The target is an Hcp family type VI secretion system effector from Pantoea.

Target sequence: MNALYLQISHINGSSQDEQHTGWLDVMDYHWGGQRDKRFGGTVNFRNLRVNTMLDQATPPLVLYAANGNPLSKVVLAACKAGGVQQEFYRITLEGARVVAFSLDETSEGTLAEYEFEADCFKIQYWDQRPDGGRAAEVRAGWNVKNNVSVF

Starting binder: MDFEDLTEEDEKRAQEMFEKAPKAVQRIVKRNQKDVKGEKERQYRAYLVLARYYAIVDRRLGRR

A model of the two together, with the target as the first chain:
């Protein structure tokens, strides 16, 4: 099972994973984009939506939603299963904003859902080599505000 | 776990996990299964969310 973690600049989550201490534990995410066919081919990037549990990051994330202030960086990391959690891709948002949150009470705790938009989206990926190490990074990025590539 | 590695026992476990999960988690699973072709892919997507949810819960409860 691939594990998911979220890091937010200057905000501590409650993850106890050795490689992602202080991140948020993530049970699911959704992200994507679509080129708008009607208006000359601009890209409409969807918000990054993440499902987590209520933790110490929740109050400051709610405050950022309320005040609209940007978060300098939000990082979603995906890790391959195994004894040592090796990241095989990242989605990085720069100039991010919390545009939605919700909390749902359950018998096992409170679920949290956050949505982020961003000025800039970046993707990093690493193939697994036959010996189990990581191959060279492949990367791409886009600045939505200025409509240009970054990296 | 890859899609191709999903066993009959894994499918049974995923169904049991789904039935025991809170409604809010079940809604996430169902949202992820919307418009998905193929029963194996639907089951795999359910298993990923449920397994992560329970792993996080177990860690927070000091793990049983």
């Amino acid at each position: 099972m691939n594990a998911l973690y979220l890091q937010i600049s200057h905000i501590n989550g409650s993850s106890q994973d050795e490689q992602h201490t202080g991140w948020l534990d993530v049970m699911d995410y959704h992200w994507g984009g679509q080129r708008d066919k009607r208006f000359g081919g601009t890209v409409n990037f969807r918000n990054l939506r993440v499902n987590t549990m209520l933790d110490q990051a929740t109050p400051p994330l709610v405050l950022y939603a309320a005040n609209g202030n940007p978060l300098s960086k939000v990082v979603l990391a995906a890790c391959k299963a195994g004894g040592v959690q090796q990241e095989f891709y990242r989605i990085t948002l720069e100039g991010a904003r919390v545009v939605a949150f919700s909390l749902d009470e359950t018998s096992e705790g409170t679920l949290a859902e956050y949505e982020f938009e961003a000025d800039c989206f970046k993707i990093q990926y690493w193939d697994q080599r036959p010996d189990g190490g990581r191959a060279a990074e492949v990367r791409a990025g886009w600045n939505v505000k200025n409509n240009v590539s970054v990296f | 776990m890859d899609f191709e590695d999903l066993t009959e026992e894994d499918e049974k476990r995923a169904q049991e996990m789904f039935e025991k999960a809170p409604k809010a988690v079940q809604r996430i699973v169902k949202r992820n299964q919307k418009d998905v072709k193929g029963e194996k892919e639907r089951q795999y997507r359910a298993y990923l969310v449920l397994a992560r949810y329970y792993a996080i819960v177990d860690r927070r409860l000091g793990r049983r």

All structures and binding effects here are computed predictions, so experiments might show something different.

## Mutant 1: I56Y

Problem: Binder I56, in helix 3, rests against target D25, M27 and M53. What does I56Y do?

Solution: Predicted affinity falls sharply, and no reliable bound arrangement emerges. Tyrosine is probably too bulky for this site. The starting design remains the incumbent, the best so far.

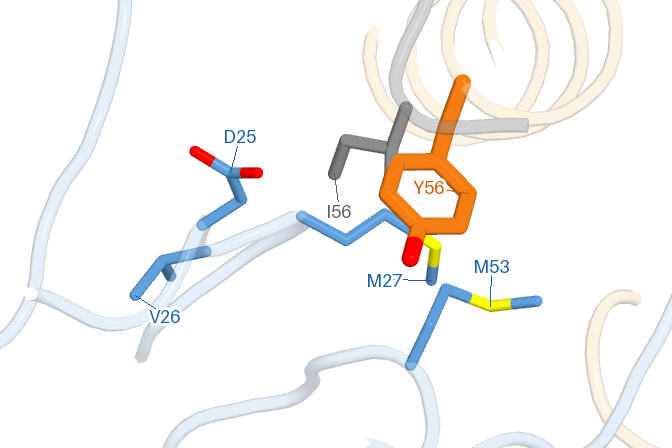
I56Y, with the old side chain gray, the new one orange, and target D25, V26, M27 and M53 blue. Each close-up shows one of several predicted models, with close polar atoms joined by dashes; some don't hold up in repeat predictions, and the text doesn't count them.

## Mutant 2: P22S and R52F

Problem: Binder loop residue P22 touches target T106. In helix 3, R52 lies against target M1, L4 and M27 and hydrogen-bonds to the N2 and M27 backbone. How do P22S and R52F fare together?

Solution: The mutant scores far below the incumbent and cannot be placed with confidence. Phenylalanine cannot supply arginine's hydrogen bonds, though either edit could be responsible.

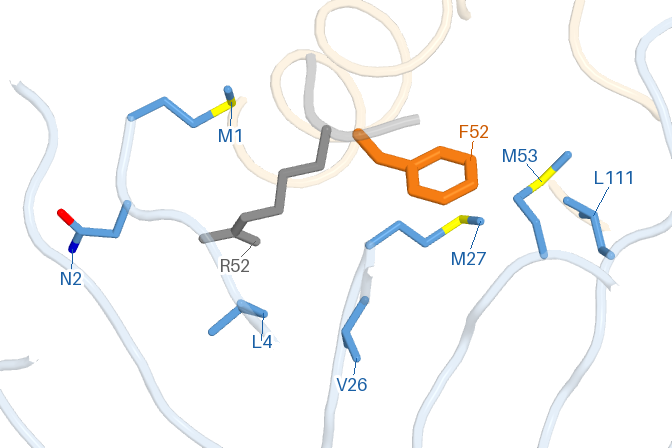
R52F laid onto the incumbent's pose, near target M1, N2, L4 and M27.

## Mutant 3: L61Y

Problem: Binder L61, in helix 3, only grazes target E108. Does L61Y matter?

Solution: Predicted affinity hardly moves, so the incumbent stays. Tyrosine does lean on E108, but that contact apparently adds little.

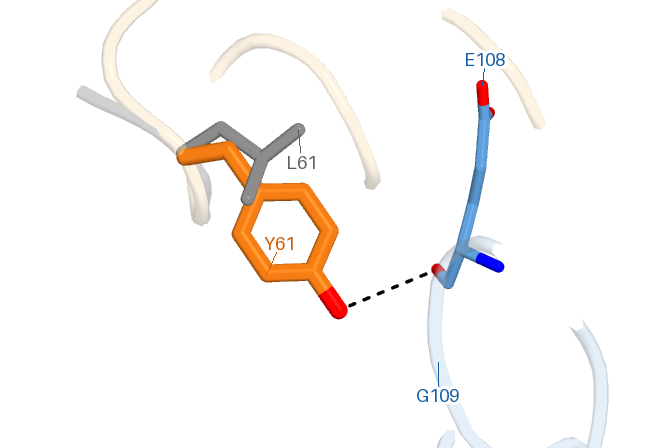
L61Y beside target E108 and G109.

## Mutant 4: Q33H and G38E

Problem: Neither binder Q33, in helix 2, nor G38, in a loop, touches the target consistently. What follows from Q33H with G38E?

Solution: The pair is predicted to strengthen binding and is carried forward. H33 hydrogen-bonds to target D28, while E38 finds no steady partner. Binder N32 gains hydrogen bonds to target R49 and N51, as binder R31 loses its bond to N51. Binder I28 shifts from target D28 to M27, and binder A24 eases off target L111. The reorganized polar network may explain the gain, but neither edit is tested alone.

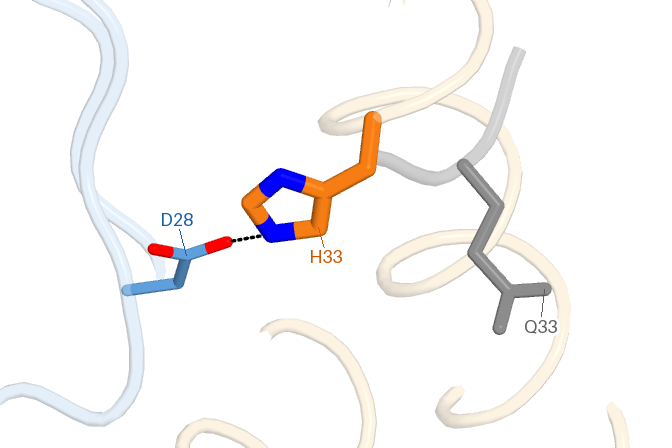
Q33H beside target D28.

## Mutant 5: Y53F

Problem: Binder Y53, in helix 3, sits against target M27, M53 and L111. What happens when Y53F removes its hydroxyl?

Solution: Predicted affinity rises, making this the incumbent. F53 keeps those contacts and reaches target E108, as does binder Y54, while binder I28 leaves target M27. This largely nonpolar patch probably prefers a ring with no hydroxyl to bury.

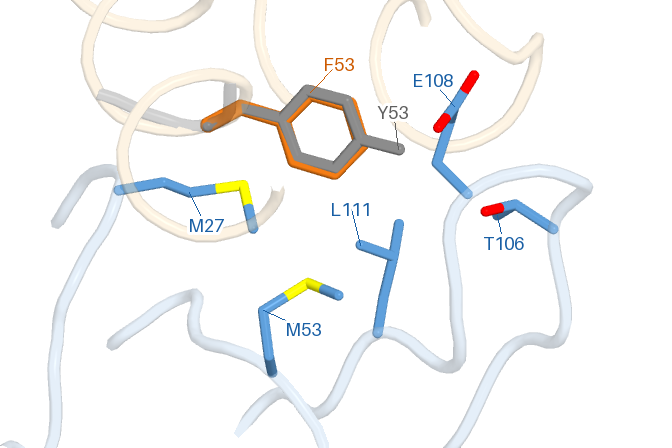
Y53F among target M27, M53, E108 and L111.

## Mutant 6: D2E

Problem: Binder D2, in the N-terminal loop, has no lasting target contact. What does D2E change?

Solution: The mutant scores level with the incumbent and is not kept. Glutamate preserves the charge and likewise finds no partner on the target.

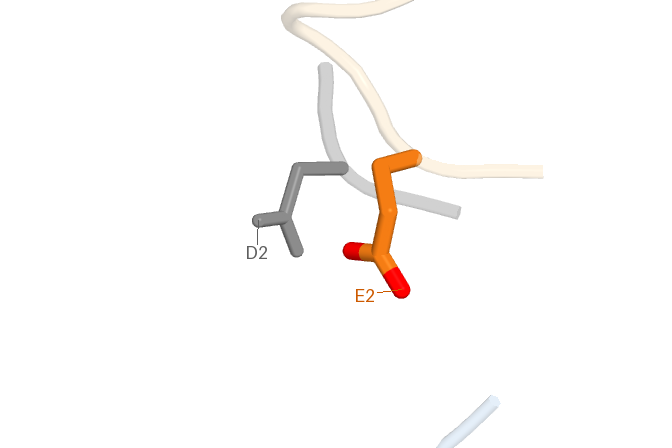
D2E, with no target residue close enough to draw.

## Mutant 7: R52H and Y54P

Problem: Alongside its packing and backbone bonds, binder R52 now forms a salt bridge with target D28. Its helix 3 neighbor Y54 touches target E108. What about R52H with Y54P?

Solution: These edits are expected to reduce affinity greatly, and the binder's placement becomes uncertain. Histidine lacks arginine's reach and proline may disrupt the helix, but their effects cannot be separated.

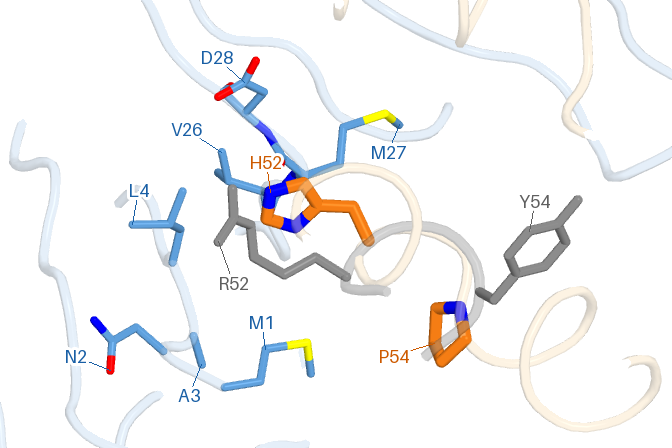
R52H and Y54P laid onto the incumbent's pose, with target M1, N2, L4, M27 and D28.

## Mutant 8: M17A

Problem: Binder M17, in helix 1, makes no regular contact with the target. How does M17A compare?

Solution: Predicted binding is essentially unchanged, and the incumbent stays. Binder L48 picks up target M1, while A17 stays off the interface. The long side chain seems dispensable.

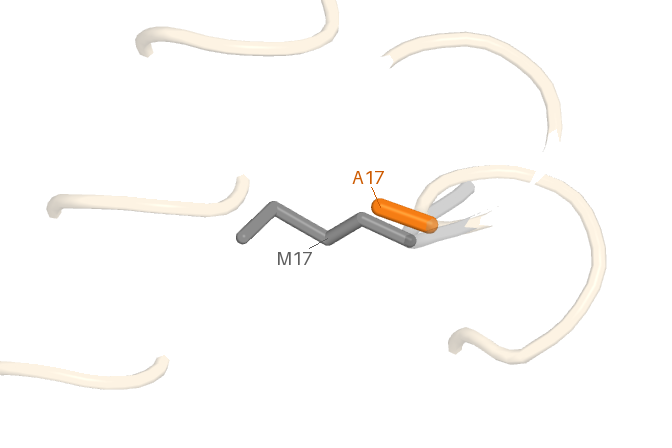
M17A, with no target residue in drawing range.

## Mutant 9: R60F

Problem: Binder R60, in helix 3, lies along target M53 and hydrogen-bonds to the backbone of target L54. Where does R60F land?

Solution: It scores far below the incumbent, with no dependable bound structure. A ring could offer packing but not that hydrogen bond, which suggests that arginine's polar tip matters.

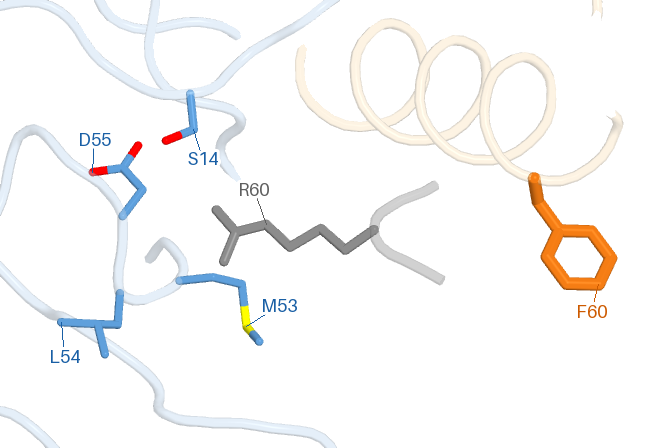
R60F laid onto the incumbent's pose, near target S14, M53, L54 and D55.

## Mutant 10: I28H

Problem: Binder I28, in helix 2, rests on target N51. What is the effect of I28H?

Solution: Predicted affinity falls steeply. Yet histidine touches target M27, D28 and N51, hydrogen-bonding to the latter two, and binder V57 reaches target M53. Meanwhile, target D28 loses its packing with binder N32 and its salt bridge with binder R52. The new bonds may come at the expense of a better network.

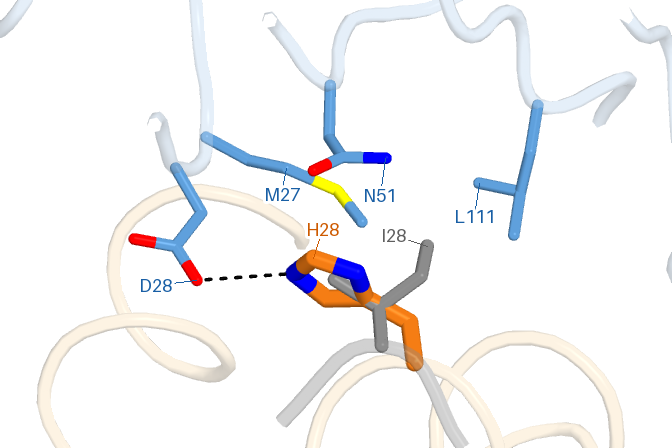
I28H among target M27, D28, N51 and L111.

## Mutant 11: A51V

Problem: Binder A51, in helix 3, touches target M1. What does the extra bulk of A51V do?

Solution: Expected affinity is about the same, so alanine stays. Valine also touches M1, apparently fitting without adding anything.

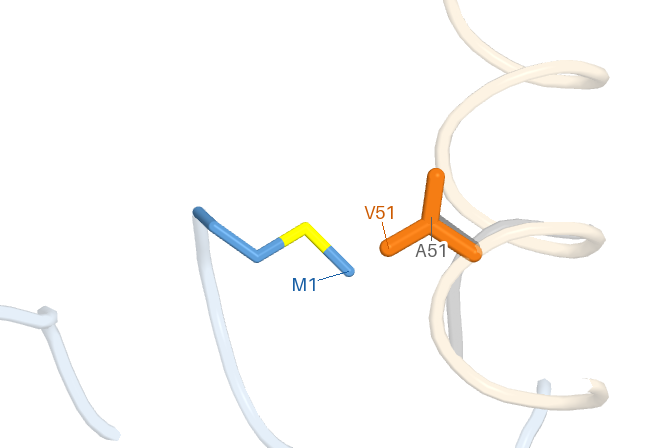
A51V beside target M1.

## Mutant 12: A24M and R52K

Problem: Binder A24, in helix 2, brushes target D104, T106 and L111, while binder R52 bonds to target N2, M27 and D28. How do A24M and R52K fare?

Solution: Together they are predicted to weaken binding greatly. M24 settles against target D104 and L111, and binder I28 regains target M27. K52 retains packing with target M1, L4 and M27 but loses the backbone bonds and salt bridge. Positive charge alone may be insufficient, although A24M could share the blame.

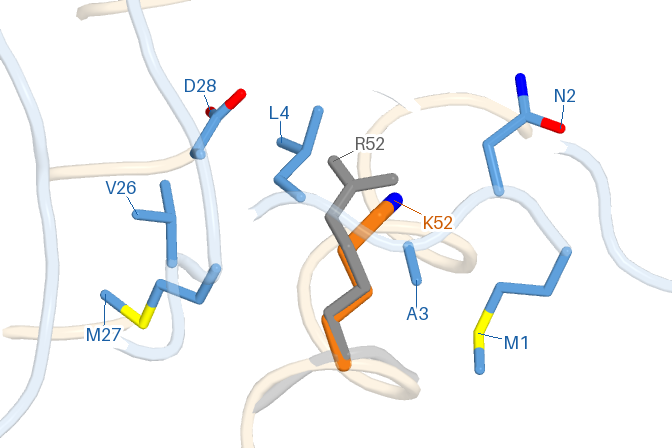
R52K near target M1, N2, L4, M27 and D28.

## Mutant 13: R52Y

Problem: Binder R52 combines those polar bonds with packing against target M1, L4 and M27. What does R52Y do on its own?

Solution: The mutant scores far below the incumbent and has no trustworthy placement. Here the loss belongs to position 52 alone. A need for arginine's long reach and hydrogen-bonding guanidinium group would fit all the replacements tried here.

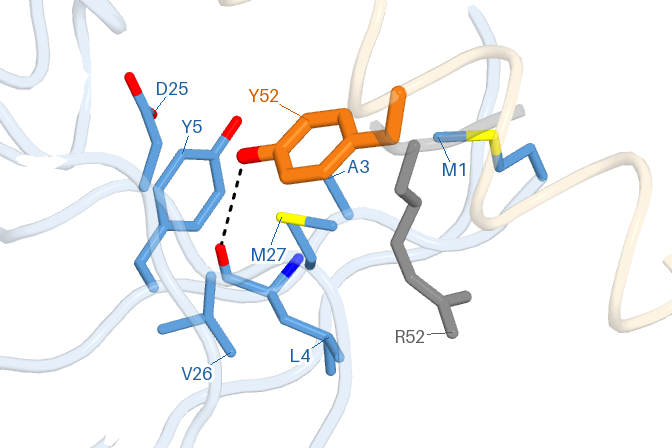
R52Y near target M1, L4, D25 and M27.

## Mutant 14: A55G

Problem: Binder A55, in helix 3, has no persistent target contact. Does A55G make a difference?

Solution: A large fall in affinity is predicted. G55 has no steady contact either, but binder A51 loses target M1, binder I56 loses target D25, and the salt bridge from binder R52 to target D28 disappears. Flexible glycine probably loosens the helix that positions them.

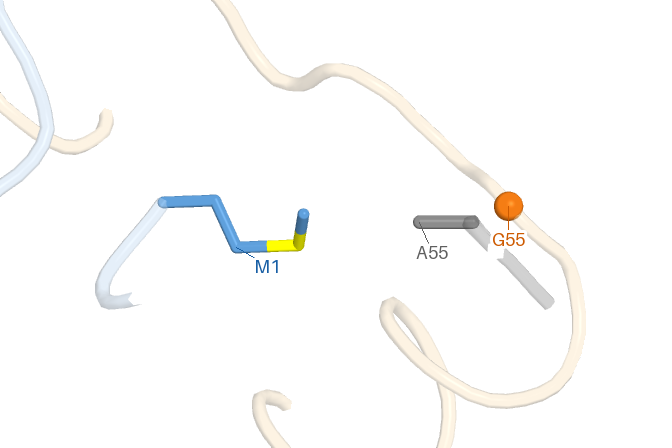
A55G near target M1.

## Mutant 15: L6F

Problem: Binder L6 lies in a loop, without steady target contact. What comes of L6F?

Solution: The edit is expected to enhance affinity and joins the incumbent. F6 also stays off the interface, so contacts do not explain the gain. Better packing within the binder is one possibility.

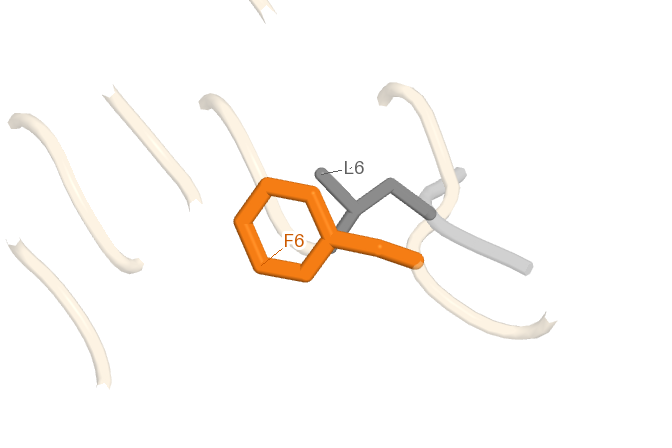
L6F, with no target residue near enough to show.

## Mutant 16: P22A

Problem: Binder loop residue P22 now meets target T106 and E108. How does P22A fare?

Solution: It is predicted to weaken binding substantially. Alanine holds neither contact. Binder V25 and V49 also lose target L111 and M27, respectively, and binder R52 loses its salt bridge. Proline's rigid ring may both supply packing and set the angle of helix 2.

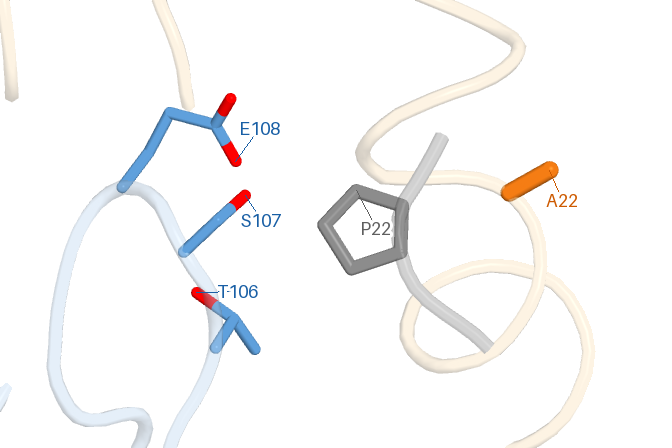
P22A beside target T106, S107 and E108.

## Mutant 17: M17A and V29L

Problem: Neither binder M17, in helix 1, nor V29, in helix 2, regularly meets the target. What about M17A with V29L?

Solution: The pair roughly ties with the incumbent and is set aside. Neither new residue engages the target. Binder V25 gains target M27 and binder N32 loses its packing against target D28, apparently with little net effect.

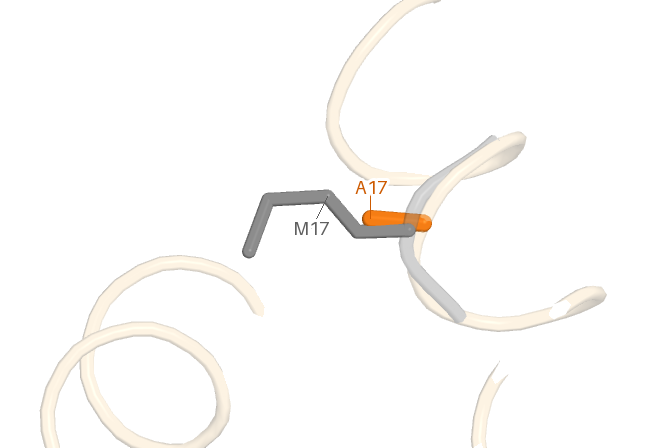
M17A, with no target residue close enough to appear.

## Mutant 18: D2E

Problem: Binder loop residue D2 still lacks a steady target partner. What does D2E do with F6 now in the binder?

Solution: Predicted affinity again holds steady, and aspartate stays. Glutamate remains off the interface, so either acid seems to serve.

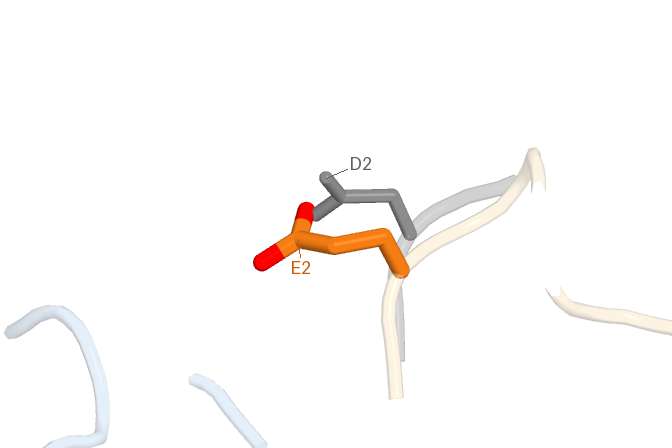
D2E, with no target residue nearby to draw.

## Mutant 19: N32H and F53Y

Problem: Binder N32, in helix 2, hydrogen-bonds to target D28, R49 and N51. Binder F53, in helix 3, contacts target M27, M53, E108 and L111. What do N32H and F53Y bring?

Solution: The mutant scores far below the incumbent. H32 keeps only D28, and Y53 loses E108. Binder A24 and R27 gain target D104 and binder I28 gains target D28, but binder P22, H33 and V49 lose target E108, D28 and M27, respectively. F53Y reverses an earlier gain and probably contributes. The thinner hydrogen-bond network may too, though N32H is never tested alone.

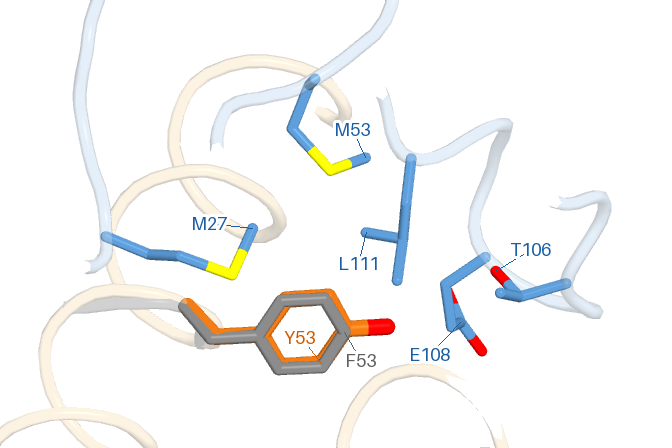
F53Y among target M27, M53, E108 and L111.

## What the predictions favor

The best design carries L6F, Q33H, G38E and Y53F. It scores far above the start, and its interface is predicted with confidence.

Final binder: MDFEDFTEEDEKRAQEMFEKAPKAVQRIVKRNHKDVKEEKERQYRAYLVLARFYAIVDRRLGRR

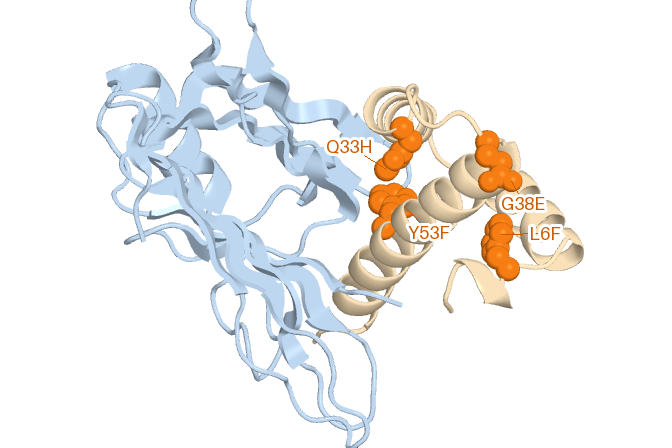
The final complex, with the target pale blue, the binder pale orange and side chains that differ from the start as orange spheres.

In binder helix 3, the predictions favor nonpolar side chains of suitable size against target M27 and M53: phenylalanine at 53 and isoleucine at 56, each preferred to tyrosine. They also favor arginines at 52 and 60, whose long chains lie against methionines while their tips bond to the target backbone. Binder R52 and R59 add salt bridges to target D28 and D25, respectively.

In binder helix 2, the favored arrangement keeps isoleucine at 28 beside polar N32 and H33, which between them hydrogen-bond to target D28, R49 and N51. Supporting binder positions count too: proline at 22 beside target T106 and E108, helix-friendly alanine at 55, and phenylalanine at 6, away from the interface.

The predictions argue against aromatic replacements for binder R52 or R60, histidine at 28, alanine at 22 and glycine at 55. Extra contacts alone are a poor guide, especially when they displace existing ones.